The target is an acetyltransferase from Levilactobacillus spicheri.

Target sequence: MSLTEAPGRLTIVENDQLLASLHYLTLADDTWVLEQIFVRPSQSTDLAVQLLKRFTSLANAAAVPVKLLDPYAKTYFATYPVLDHLADHQLPVRGPGAVRPVD

Starting nanobody, numbered sequentially along the chain: DVQLQESGGGLVQAGGSLRLSCAASGSIFSIDIAGWWRQAPGKEREFVARISRSGSTKLADSVKGRFTISIDSAENTLALQMNRLKPEDTAVYYCFALRNQVYWGQGTQVTVSS

Backbone model:
């Protein structure tokens, strides 16, 4: 499995099959918005954790503010407050939200 | 896959200037964000500056107006111009480059004497 580079997207691919992805966008004020995490239904949610760890490393190194929309990510960062600049208005999400990849 | 090497550090008197450079192997200018962090003895690492592929920059409040970040595409280098240096700027300065992961240099010492 390998993470691949793309602006606003982190992916885990195996044998040319997308197993998981994390999508984010950059606002004009350099805020990163984590929009959605997808995990193929046959795969472990450990892939979402791998993507979230990589996202955290990138956002913290870049020293950017982060906002969260994805329900799984909201729960994860409420449990593990490892983002240096998480936005103040994030509300806890009740339950995990990993979903299938969208084409 | 990116290797980063800082240079330009040294000893300088307060009020002086230094220019740090970060040389990259490979394609630093295809990266999304590059920049600098610093770490003073006994302190946590502190963000200094970043520059994006679009040319957007951000500097820490403690260095705004004194430091400037730039990319020299001809030399494949990231630069940090540091003016009006203060003893508080004494630290090891690390460059970083961000693509699919974060790449760090080994650091260069900057010492500002009063």
């Amino acid at each position: 499995m390998s993470l691949t580079e793309a602006p606003g997207r982190l992916t885990i691919v195996e044998n040319d099959q997308l197993l998981a992805s994390l999508h984010y966008l950059t606002l004009a004020d350099d805020t990163w918005v984590l929009e959605q995490i997808f995990v193929r239904p046959s795969q472990s949610t450990d892939l979402a954790v791998q993507l979230l760890k990589r996202f955290t490393s990138l956002a913290n190194a870049a020293a950017v503010p982060v906002k969260l929309l994805d329900p799984y990510a909201k729960t994860y960062f409420a449990t593990y407050p490892v983002l240096d600049h998480l936005a103040d208005h994030q509300l806890p999400v009740r339950g995990p939200g990993a979903v299938r990849p969208v084409d | 896959d990116v290797q980063l090497q800082e240079s330009g550090g040294g000893l300088v008197q307060a009020g002086g200037s230094l220019r740090l450079s970060c040389a990259a192997s490979g394609s630093i200018f295809s990266i999304d964000i590059a920049g600098w962090w610093r770490q003073a003895p006994g302190k946590e690492r502190e963000f200094v500056a970043r520059i994006s592929r679009s040319g957007s920059t951000k500097l820490a409040d403690s260095v705004k107006g004194r430091f400037t970040i730039s990319i020299d595409s001809a030399e494949n280098t990231l630069a940090l111009q540091m003016n009006r240096l203060k003893p508080e700027d004494t630290a090891v300065y690390y460059c970083f480059a961000l693509r699919n992961q974060v790449y760090w240099g080994q650091g260069t010492q900057v010492t500002v004497s009063s």

All structures and binding outcomes here are computed predictions, with no affinity measurements behind them.

What does R50Q+F96K+N100P do to the starting nanobody? Predicted binding is far weaker. In the starting design, CDR2 residue Arg50 forms a salt bridge with target Asp30 and hydrogen bonds to the backbone of Ala62 and Ala63. In CDR3, Phe96 rests on the target's helical Ala61 and Ala62, while Asn100 lies against its Glu5. The variant has no reliable pose, so the damage cannot be traced to one replacement.

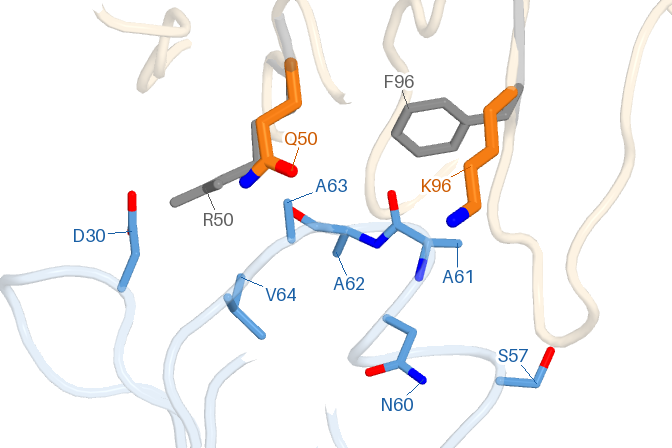
R50Q and F96K are overlaid on the earlier pose near target Asp30 and Ala61 to Val64, with old side chains gray, new ones orange and target residues blue. Only one of the repeated predictions is pictured each time, with dashes for its possible hydrogen bonds; only those that persist from model to model count as bonds in the text.

How does R50N+L98V+Q101I compare with the starting design? It is much inferior by the score. Besides Arg50, it changes CDR3 residues Leu98, which packs against target Leu58, and Gln101, which lies against target Arg54. Asparagine is shorter than arginine and uncharged, a possible cause, but no dependable complex emerges to check this.

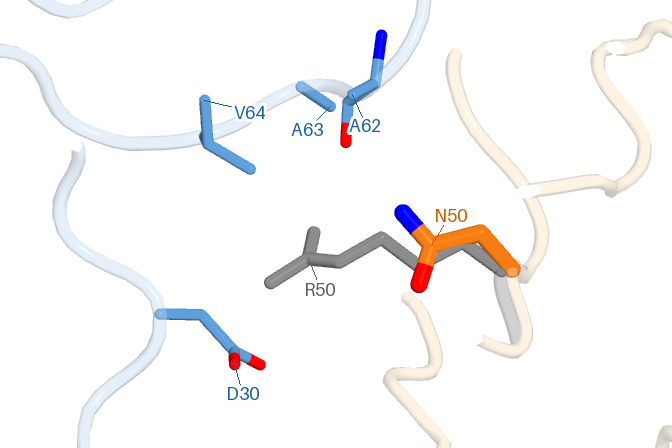
R50N is overlaid on the earlier pose beside target Asp30, Ala62 and Ala63.

What happens with I33V+R50D+R53S? Predicted affinity decreases sharply, and the binder's placement is uncertain. Its Ile33, in CDR1, had contacted target Ala62, while its Arg53 had no steady partner. Aspartate at position 50 would face the like charge of target Asp30, though that repulsion is not tested alone.

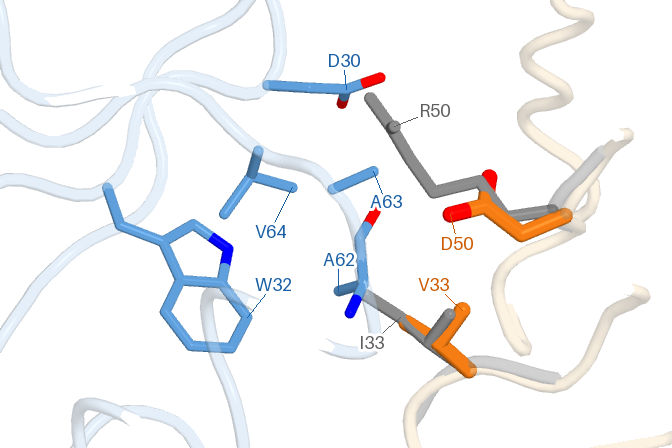
R50D and I33V are overlaid on the earlier pose near target Asp30, Trp32 and Ala62.

Where does L98V+N100K+V102I, all within CDR3, lead? It is predicted to impair binding. The binder's original Leu98 and Val102 both cover target Leu58, and Val102 also reaches Ala61. The new residues at these two positions are still hydrophobic but differ in size, and without a trustworthy pose their effect cannot be separated from the lysine's.

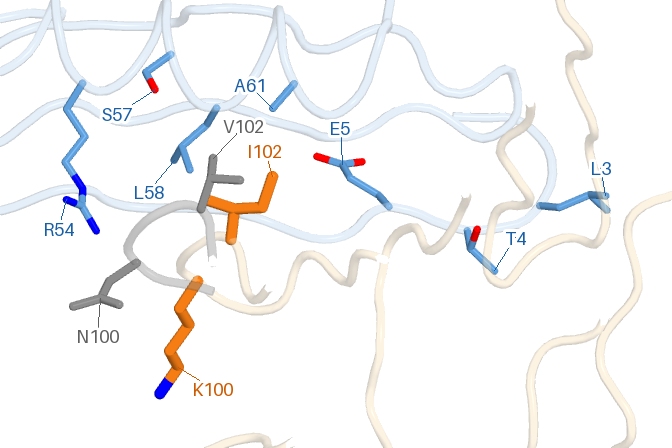
V102I and N100K are shown near target Glu5, Arg54, Leu58 and Ala61.

What does S52T alone do in CDR2? Predicted binding is much weaker. The binder's Ser52 has no steady target contact, yet adding a methyl group leaves the complex without a convincing pose. The contacts offer no explanation.

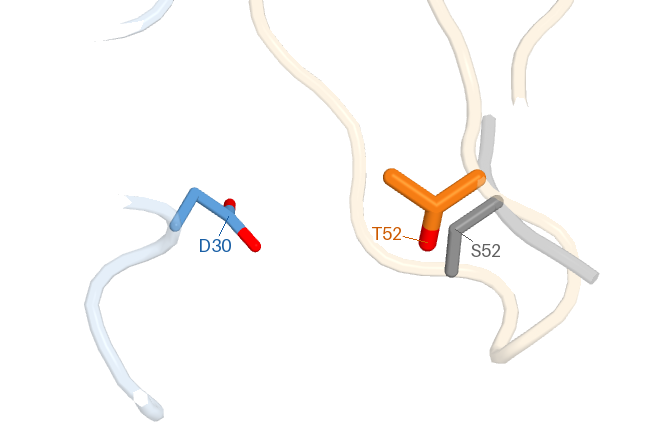
S52T is shown near target Asp30.

What follows from N100G in CDR3? Predicted affinity increases, and this design becomes the running best. The binder's Asn100 lay against target Glu5 and used its backbone to hydrogen bond with target Arg54. Glycine keeps that bond and gives up the Glu5 contact. The side chain thus seems dispensable, and glycine's flexibility may let the loop settle more comfortably.

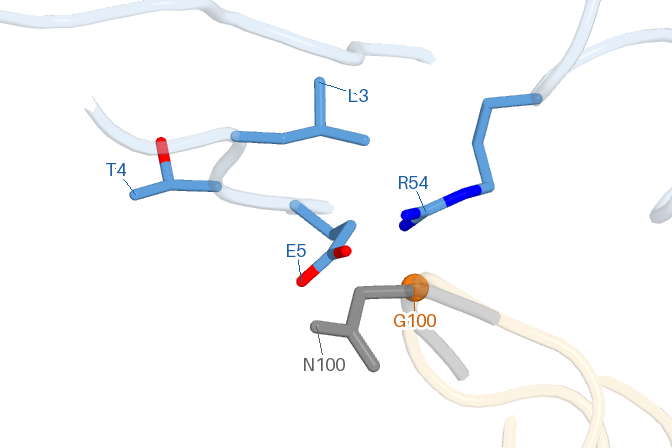
N100G is shown near target Glu5 and Arg54.

How does F29S+S52T+L98I fare on top of N100G? It is inferior by the score. Binder positions 29 and 52 make no steady contact before or after, and Ile98 meets target Leu58 as leucine did. The losses lie elsewhere: Arg50 drops its hydrogen bond to the backbone of target Ala63, and Phe96 leaves target Ala62. This suggests a small shift of the binder, which any of the replacements could have caused.

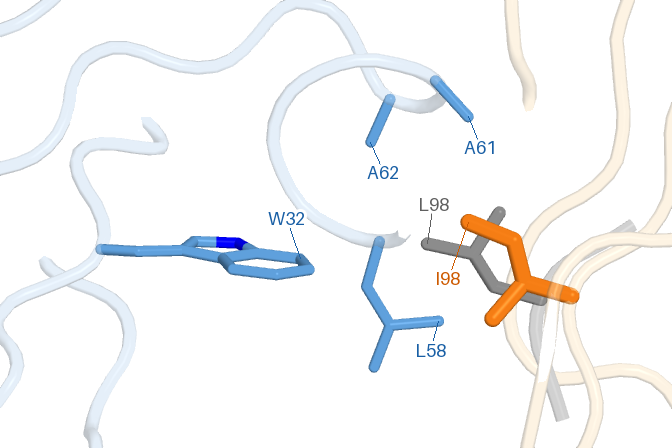
L98I is shown among target Trp32, Leu58, Ala61 and Ala62.

What about S52T by itself in the Gly100 background? It is predicted to impair binding severely. Threonine only grazes target Asp30, where serine had no steady contact. The hydrogen bond to the backbone of target Ala63 passes from the binder's Arg50 to its Lys58. Disturbing Arg50 may contribute, but these small changes hardly explain so large a drop.

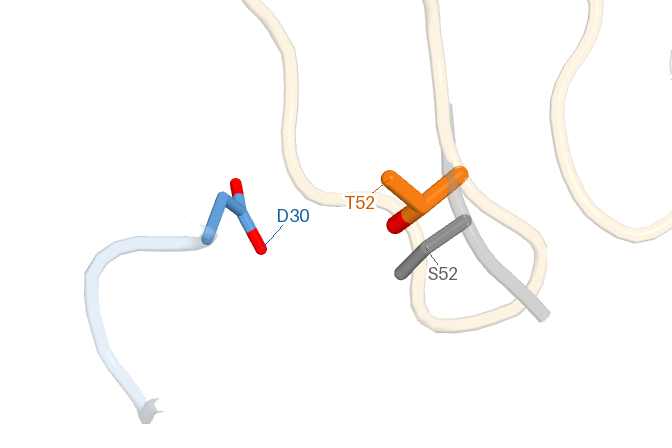
S52T is shown beside target Asp30.

What is the effect of F96Y on the running best? Predicted affinity falls steeply, and no reliable pose remains. The binder's Phe96 rests on the methyl groups of target Ala61 and Ala62. Tyrosine adds only a hydroxyl, so this nonpolar patch probably lacks either room or a hydrogen-bond partner for it.

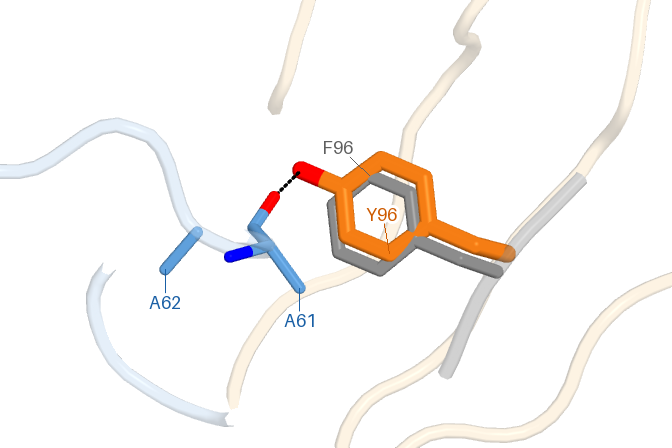
F96Y is shown against target Ala61 and Ala62.

What does S56R+Q101R+V102L bring? Predicted binding is stronger, and all three replacements join N100G in the running best. In CDR2, Ser56 only brushed target Asp30, whereas Arg56 forms a salt bridge with it, lies along Asp29 and hydrogen bonds to the backbone of Ala28. In CDR3, Gln101 lay against target Arg54, whereas Arg101 pairs with Glu5. Leu102 keeps valine's contact with target Ala61 but loses Ser57 and Leu58.

Nearby, the binder's Ser52 gains a hydrogen bond to Asp30 and its Arg50 packs against Ala63, while Gly100 loses its bond to Arg54. Matching positive side chains to the target's acids is a plausible source of the gain, though no replacement can be credited individually.

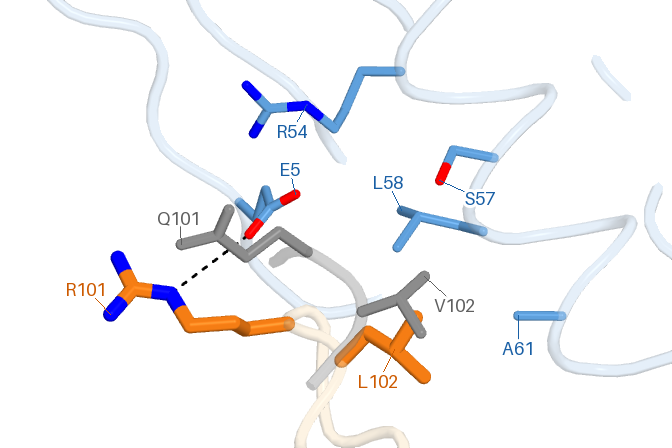
V102L and Q101R are shown near target Glu5, Arg54, Leu58 and Ala61.

What does A34I change in CDR1? Predicted binding is essentially unchanged, and the replacement is not kept. Neither side chain steadily touches the target. The binder's Lys58 gains contact with target Ala63 and its Arg50 loses contact with Val64, apparently to little net effect.

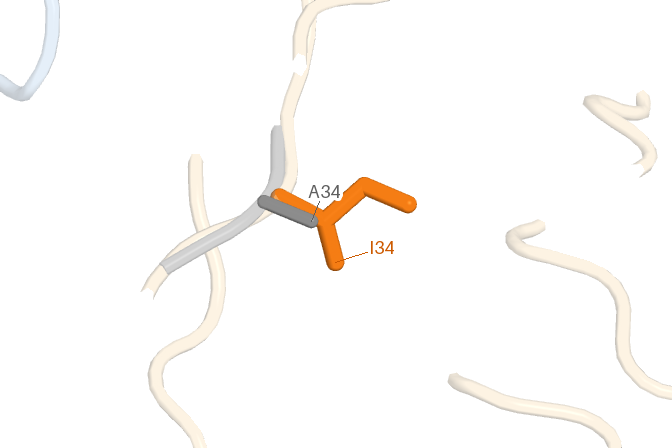
A34I is shown with no target residue close enough to be drawn.

How does R50N+S52V+R99P compare with the running best? Predicted affinity decreases greatly, leaving no credible pose. Asparagine lacks Arg50's charge and reach, valine cannot make Ser52's hydrogen bond to target Asp30, and proline constrains CDR3 where Arg99 had touched target Pro7. Any of these could contribute.

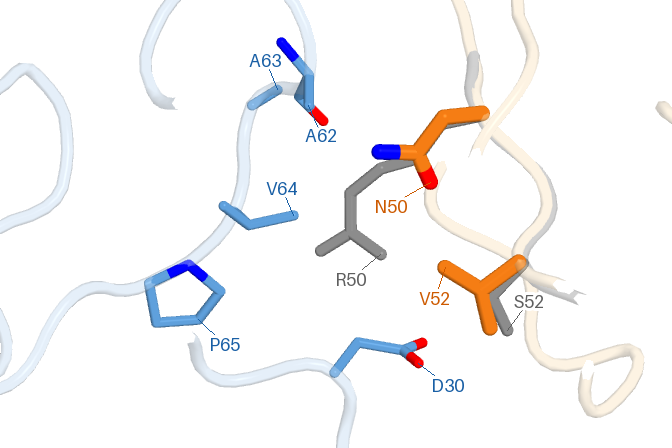
R50N and S52V are overlaid on the earlier pose near target Asp30 and Ala62 to Pro65.

What happens with R101Y? The design is far inferior by the score. The binder's Tyr101 still packs against target Glu5, but the salt bridge made by arginine is gone. Since this is the only replacement, it suggests that charge pairing here matters more than contact alone.

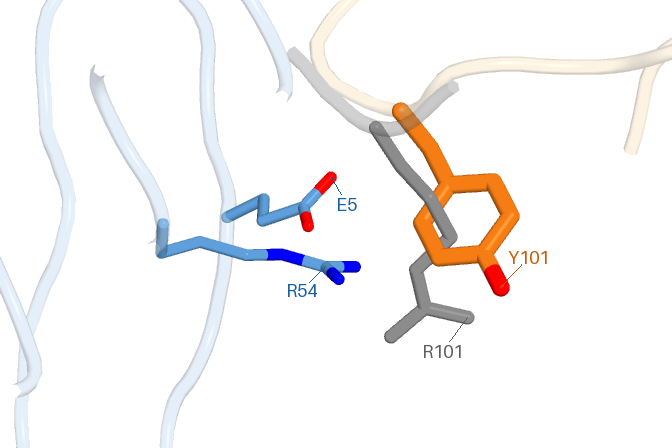
R101Y is shown near target Glu5 and Arg54.

And how does S54I+L98G+R101Y fare? Predicted binding is far weaker, with no settled pose. The binder's Ser54 had lightly touched target Asp30, and isoleucine offers that acid no polar partner. Glycine removes the Leu98 side chain, which in the running best lies against target Trp32. R101Y is already costly alone, so little can be concluded about the other two.

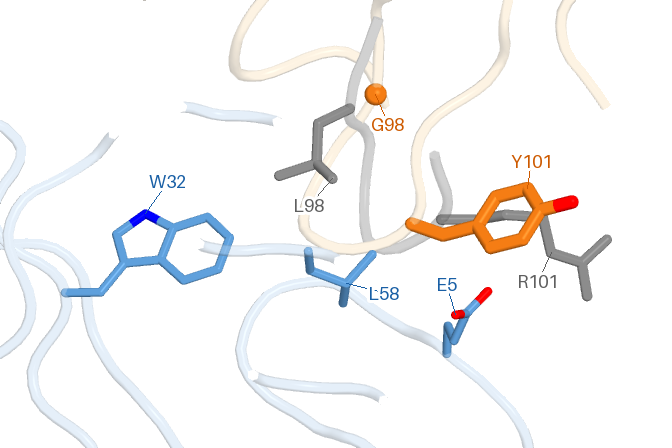
R101Y and L98G are overlaid on the earlier pose near target Glu5, Trp32 and Leu58.

What does R50L do on its own? It is predicted to impair binding greatly, and the pose becomes uncertain. In the running best, Arg50 pairs with target Asp30, hydrogen bonds to the backbone of Ala62 and Ala63, and packs against Ala63 and Val64. Leucine could offer packing but none of the polar bonds. Their loss is the likely cause, consistent with the poor showing of designs carrying glutamine, asparagine or aspartate here.

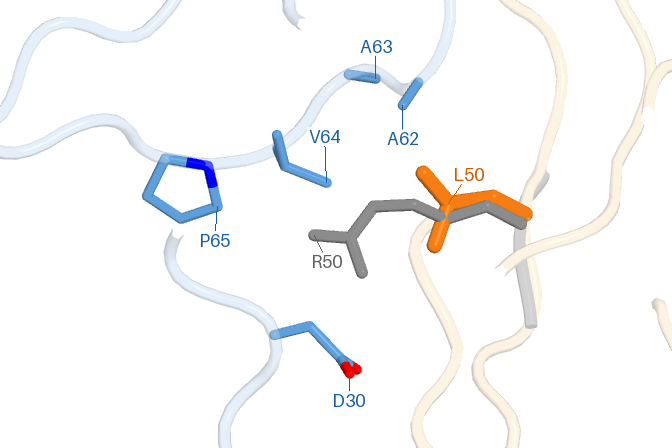
R50L is overlaid on the earlier pose near target Asp30 and Ala62 to Pro65.

What does S52T do now that Arg56, Arg101 and Leu102 are present? Predicted affinity increases, and the replacement is kept. Threonine retains serine's hydrogen bond to target Asp30 and adds packing against it, while the binder's Ser54 also bonds to Asp30. Arg50 gives up its salt bridge and its packing on Ala63 and Val64, but keeps its hydrogen bonds to the target backbone. The same replacement was predicted to be very harmful earlier, when position 52 had no bond to Asp30, so its benefit probably depends on CDR2 already engaging that residue.

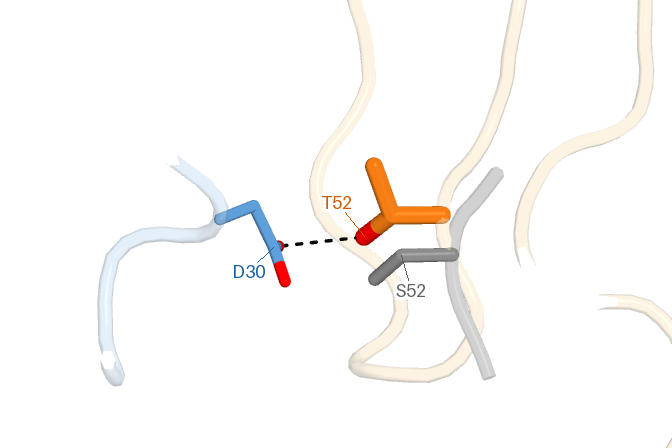
S52T is shown with target Asp30.

The overall best design carries S52T+S56R+N100G+Q101R+V102L. Its modelled interface is confident, and its predicted binding is far stronger than that of the starting nanobody.

Final sequence: DVQLQESGGGLVQAGGSLRLSCAASGSIFSIDIAGWWRQAPGKEREFVARITRSGRTKLADSVKGRFTISIDSAENTLALQMNRLKPEDTAVYYCFALRGRLYWGQGTQVTVSS

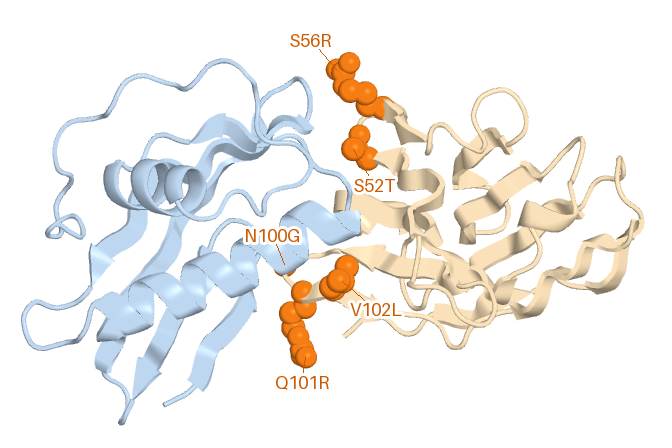
The whole final complex is shown with the target pale blue, the binder pale orange and the side chains that differ from the start as orange spheres.

The predictions favor a binder that meets this target's acids with positive charge and covers its helix with nonpolar side chains. Target Glu5 suits arginine at binder position 101, while Asp30 suits arginine at 56 together with hydroxyls at 52 and 54. Arginine at 50 appears valuable chiefly for reaching the backbone of target Ala62 and Ala63, and glycine is preferred to asparagine at 100.

The binder's Ile33, Phe96 and Leu102, with framework residues Trp37 and Phe47, cover target Ala61 to Ala63, and Trp37 also hydrogen bonds to the Ala61 backbone. The binder's Leu98 meets target Trp32 and Leu58. Most of these residues were never varied alone, so their support comes mainly from the modelled contacts. The predictions argue against replacing Arg50, placing tyrosine at 96 or 101, and introducing Thr52 before CDR2 is positioned to hydrogen bond with target Asp30.